The target was a fibronectin type-III domain-containing protein.

Target sequence: MPAPDLEIVAGTTFGFEVTWEDGSGTQTPIDISGCAVRFQVRTGTDKLLVDCSTENGCIEVTDPATGIIAVQVKPEQTRGHYPSQWEGADYELRVYFPSGDVYSILRGRAKLLRGAIHD

Starting nanobody (VHH), numbered sequentially along the chain: QVQLVESGGGSVQAGGSLRLSCAASGSTYYPYRMGWYRQAPGKQRELVAAIFDNGSADYADFVKGRFTISRDNAKNTVYLQMNSLKPEDTAVYYCKAEYLRVGGTIHLSDYWGQGTQVTVSS

Every effect on binding described here is an expectation drawn from computed structures and their evaluation, with nothing measured in the laboratory.

## Candidate 1: D110K

D110K, in the binder's CDR3, was expected to hurt binding severely. Asp110 had hydrogen-bonded to target Trp20 while its backbone paired with target Glu21, Gly23 and Ser24. With lysine, the complex could not be modelled reliably. A long, positive side chain may have been a poor fit where a short acid had sat.

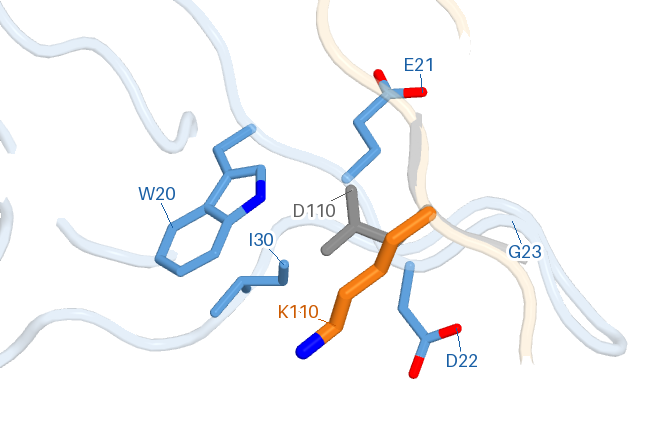
D110K near target Trp20, Glu21 and Gly23, with the old side chain in gray, the new one in orange and target residues in blue. Here and below, any dashes link polar atoms that lie close in one sampled model; the description keeps to bonds found in a majority of the models.

## Candidate 2: L100R

The CDR3 edit L100R was also expected to hurt badly relative to the starting design. Leu100 had rested against target Ala3, and the arginine variant yielded no dependable pose. The likely problem was placing a large, charged group against a small nonpolar surface.

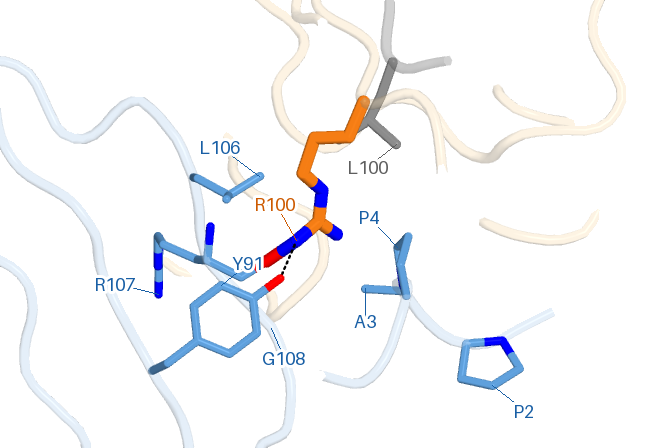
L100R with target Ala3, Pro4, Leu106 and Arg107.

## Candidate 3: Y32W/I106N

Together, Y32W in CDR1 and I106N in CDR3 were expected to hurt greatly. Binder Tyr32 had touched target Ala3 and hydrogen-bonded to the backbone of target Arg107, while binder Ile106 had nestled among target Pro4, Val18 and Leu106. No trustworthy pose emerged. Polar asparagine in that hydrophobic patch was a plausible cause, but so was exchanging tyrosine for a larger ring without a hydroxyl.

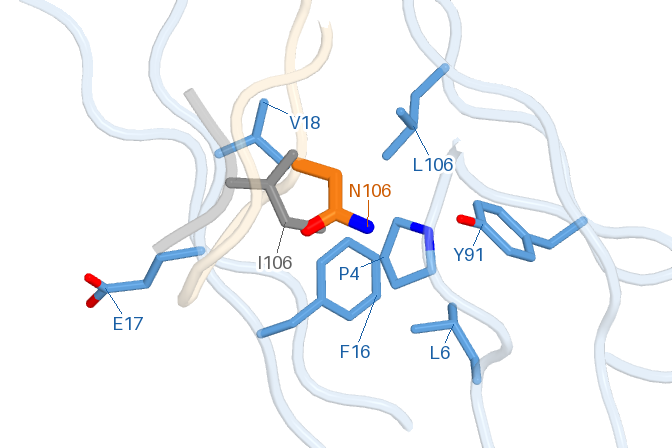
I106N laid onto the earlier design's pose, among target Pro4, Phe16, Val18 and Leu106.

## Candidate 4: V102Y/T105L

V102Y/T105L enlarged two CDR3 side chains and was expected to hurt substantially, so the starting design remained the current lead. Val102 had leaned on target Pro4, and Thr105 on target Glu17 and Val18. The variant's placement was too uncertain to read contacts from. Crowding was possible, but neither edit could be singled out.

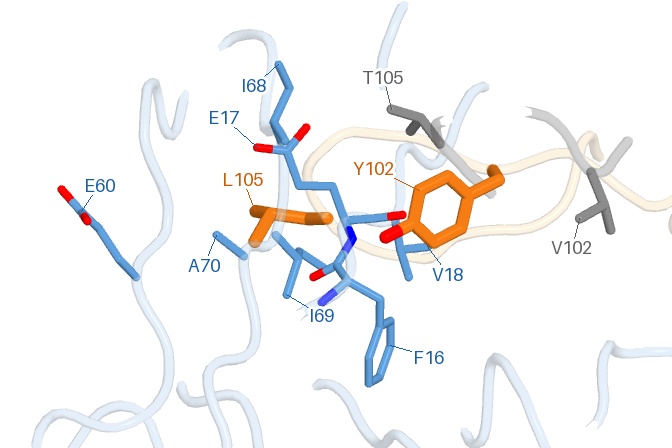
V102Y/T105L laid onto the earlier design's pose, near target Phe16, Glu17, Val18 and Ile68.

## Candidate 5: T105R

T105R, in CDR3, was expected to help, and this candidate became the current lead. Threonine had simply lain against target Glu17 and Val18. Arginine gave up the Val18 contact but stayed against Glu17 and formed a salt bridge with it. Pairing that acidic strand residue with a positive charge probably accounted for the gain.

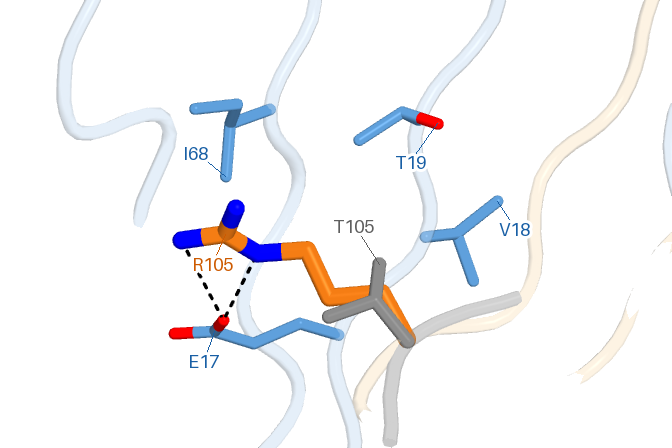
T105R beside target Glu17, Val18, Thr19 and Ile68.

## Candidate 6: L100I/R101E

The neighbouring CDR3 edits L100I/R101E were expected to help further, and both were carried forward with T105R. Ile100 kept leucine's contact with target Ala3, reached target Leu106 and made a backbone hydrogen bond with target Met1. Binder Arg101 had held no consistent contact, and Glu101 only grazed Met1. The contacts suggested a better hydrophobic fit for isoleucine, although the charge reversal could also have contributed, and neither edit was tried alone.

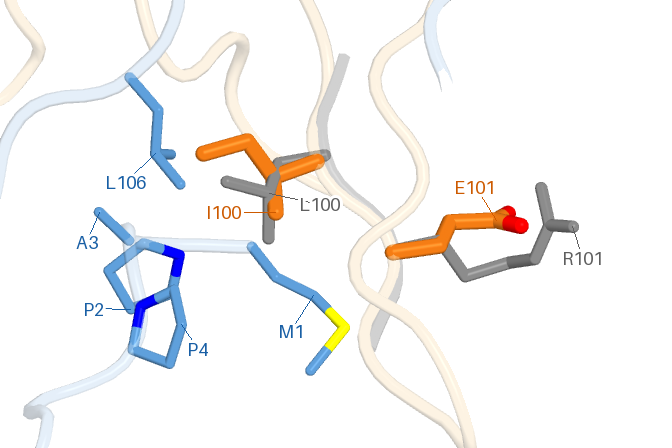
L100I/R101E with target Met1, Ala3, Pro4 and Leu106.

## Candidate 7: I106V/D110V

I106V/D110V put valine at two CDR3 positions and was expected to hurt. Both kept their backbone pairing with the target. However, the shorter Val106 no longer reached target Pro4 and Phe16, and Val110 could not hydrogen-bond to target Trp20. Binder Ser109 also lost its bond to target Glu21. Side chains thus appeared to matter beyond the backbone pairing, though the cost could not be divided between the edits.

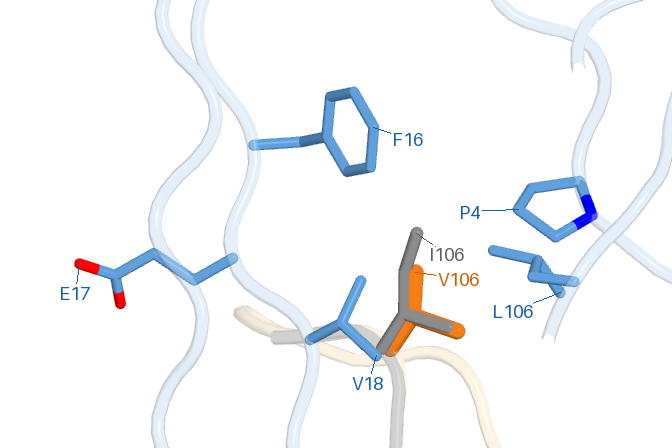
I106V among target Pro4, Phe16, Val18 and Leu106.

## Candidate 8: Y29D

In CDR1, Y29D was expected to help, and it joined the current lead. Tyrosine had only rested against target Met1, whereas aspartate kept that contact and hydrogen-bonded to the Met1 backbone. Binder Tyr30 and Val102 also gained contact with Met1. A small hydrogen-bond acceptor may have let the start of the target chain settle more closely between CDR1 and CDR3.

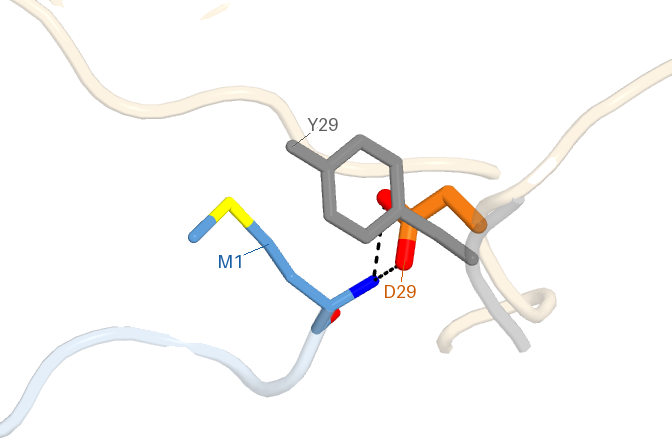
Y29D next to target Met1.

## Candidate 9: H107N

H107N, in CDR3, was expected neither to help nor to hurt, and was not kept. Asparagine preserved histidine's hydrogen bond to target Thr19 but not its packing there, and the bond from binder Ser109 to target Glu21 disappeared. A polar partner for Thr19 seemed sufficient, with or without a ring.

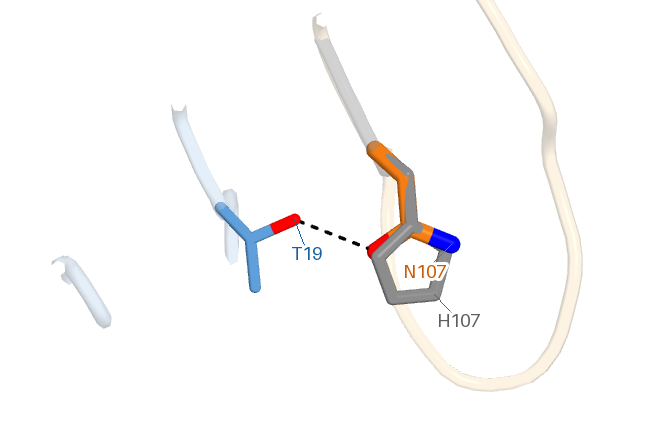
H107N next to target Thr19.

## Candidate 10: S109Y

Little change was expected from the CDR3 edit S109Y, so serine stayed. Tyrosine traded a hydrogen bond to target Glu21 for packing across target Glu21, Gly23 and Gln27. Binder Tyr111 gained contact with target Ser24, but binder Trp112 lost its backbone bond to that residue, and binder Ile100 parted from target Leu106. The gains and losses may have cancelled.

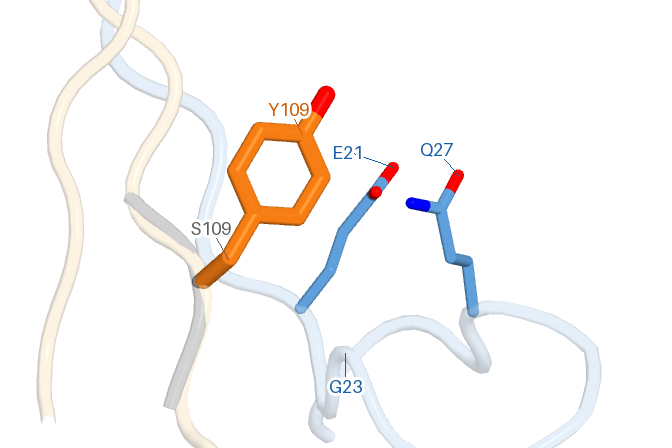
S109Y with target Glu21, Gly23 and Gln27.

## Candidate 11: L108I

L108I, also in CDR3, was expected to leave binding about the same and was not adopted. Like leucine, isoleucine sat against target Val18, Trp20, Ile105 and Leu106 and paired its backbone with target Thr19 and Glu21. This hydrophobic patch apparently accepted either shape. A new hydrogen bond from binder framework Gln44 to the backbone of target Ser99 brought no evident benefit.

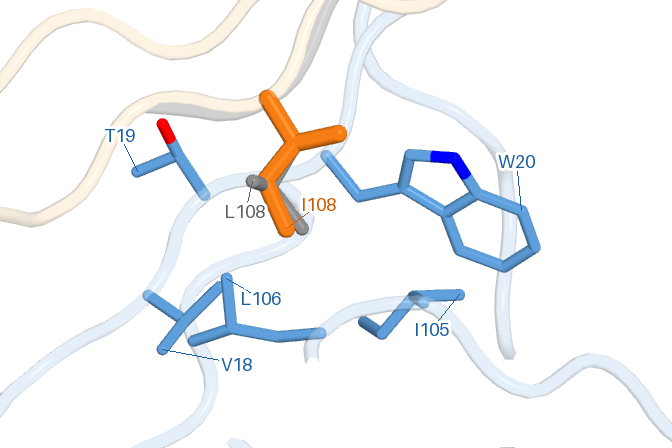
L108I among target Val18, Trp20, Ile105 and Leu106.

## Candidate 12: D53S

For D53S in CDR2, no real effect was expected, and the current lead stood. Asp53 had only brushed target Met1 and Pro2, and serine retained a faint contact with Pro2. There was probably little interaction to lose at this peripheral position.

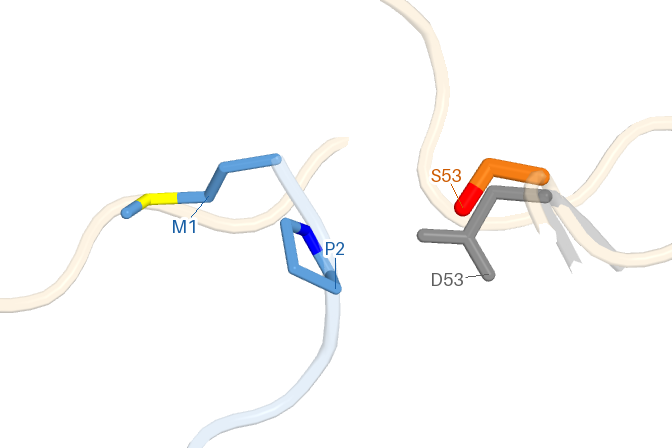
D53S near target Met1 and Pro2.

## Candidate 13: D110S

The CDR3 edit D110S was expected to hurt. Serine kept the hydrogen bond to target Trp20 and the backbone pairing with target Glu21 and Gly23, but lost aspartate's packing against Trp20. Elsewhere, binder Tyr37 met target Tyr103 and binder Glu98 hydrogen-bonded to Trp20, without making up the difference. Aspartate's size or charge therefore seemed to matter in addition to its hydrogen bonding, consistent with the lysine and valine candidates.

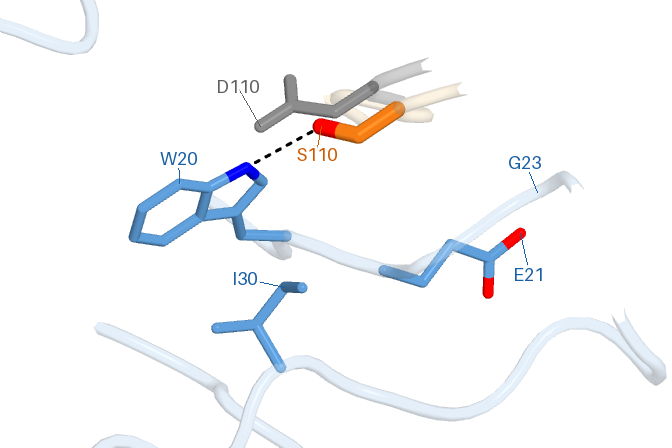
D110S with target Trp20, Glu21, Gly23 and Ile30.

## Candidate 14: D29R/Y32E

On balance, the CDR1 pair D29R/Y32E was expected to make little difference, and it was set aside. Arg29 lost the hydrogen bond to the backbone of target Met1 and scarcely reached that residue. Glu32 took over the bond, giving up tyrosine's contacts with target Ala3 and Arg107.

Binder Tyr30 also let go of Met1, and binder Arg33 exchanged its bond to target Ser104 for contact with Arg107. Binder Gln1 and Tyr37 picked up target Gly23 and Tyr103, respectively. The new acid may have stood in for the old one, though so broad a rearrangement left this uncertain.

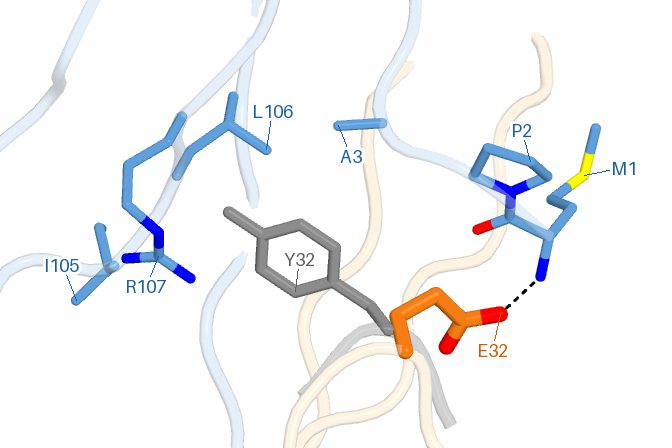
Y32E near target Met1, Ala3 and Arg107.

## Candidate 15: D53A

D53A, in CDR2, was expected to be neutral, and aspartate was retained. Alanine lost even the glancing contacts with target Met1 and Pro2. Together with the serine result, this suggested that the side chain contributed little.

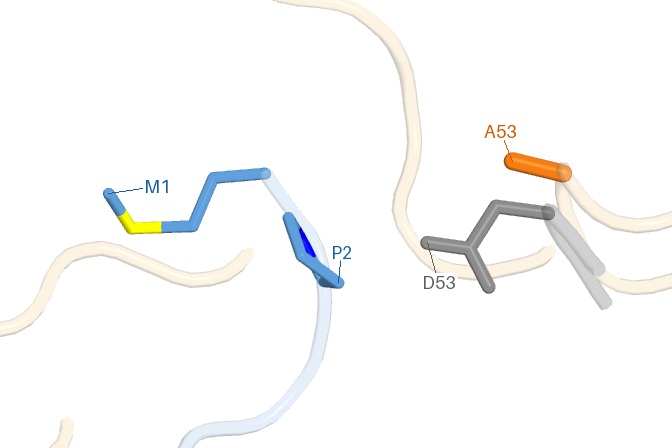
D53A near target Met1 and Pro2.

## Candidate 16: Y30R

With Y30R in CDR1, expected binding was essentially unchanged, and the current lead stayed in place. Arginine lost tyrosine's packing against target Met1 but kept the backbone hydrogen bond to it. The main chain seemed to matter more here than the aromatic ring.

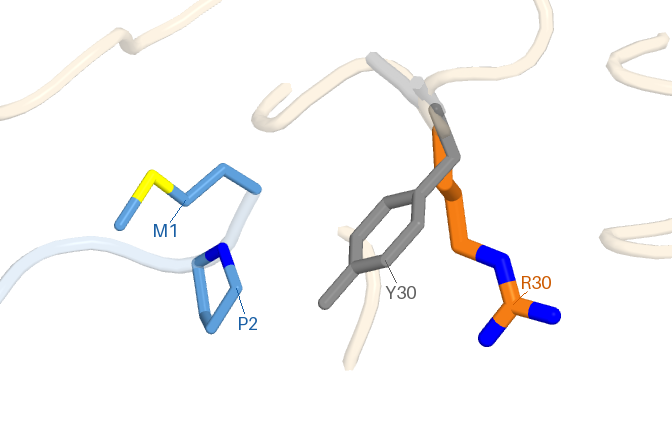
Y30R beside target Met1 and Pro2.

## The resulting design

The best design was candidate 8, carrying Y29D/L100I/R101E/T105R. It was predicted to bind far better than the starting nanobody, with moderate confidence in the modelled interface.

Final sequence: QVQLVESGGGSVQAGGSLRLSCAASGSTDYPYRMGWYRQAPGKQRELVAAIFDNGSADYADFVKGRFTISRDNAKNTVYLQMNSLKPEDTAVYYCKAEYIEVGGRIHLSDYWGQGTQVTVSS

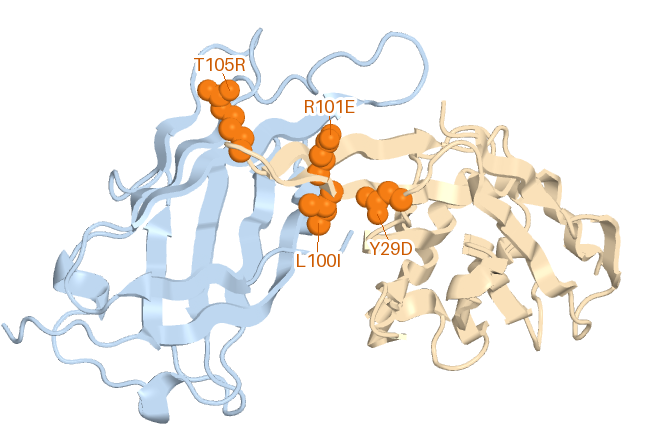
The whole final complex, with the target in pale blue, the binder in pale orange and the Y29D/L100I/R101E/T105R side chains as orange spheres.

## What this target wants from a binder

The predictions favored a CDR3 whose backbone, at positions 106, 108 and 110, paired with the target from Glu17 to Gly23. Along it, binder Ile106 and either leucine or isoleucine at 108 covered the hydrophobic surface around target Val18 and Leu106. Aspartate at 110 was the best partner tried for target Trp20, arginine at 105 complemented target Glu17, and histidine or asparagine at 107 served target Thr19.

Near the target's N-terminus, the predictions favored an aliphatic residue at binder position 100 and a CDR1 acid able to reach the Met1 backbone, as Asp29 did. Binder Phe52 and Asp58 engaged target Arg107 through packing and a salt bridge, but were never varied. Binder positions 30, 53 and 109 tolerated the replacements tried without gaining from them.

The predictions argued against arginine at binder position 100 and against lysine or serine at 110. Smaller or polar residues at 106, valine at 110, Y32W and V102Y/T105L also warranted caution, although these were seen only in paired edits.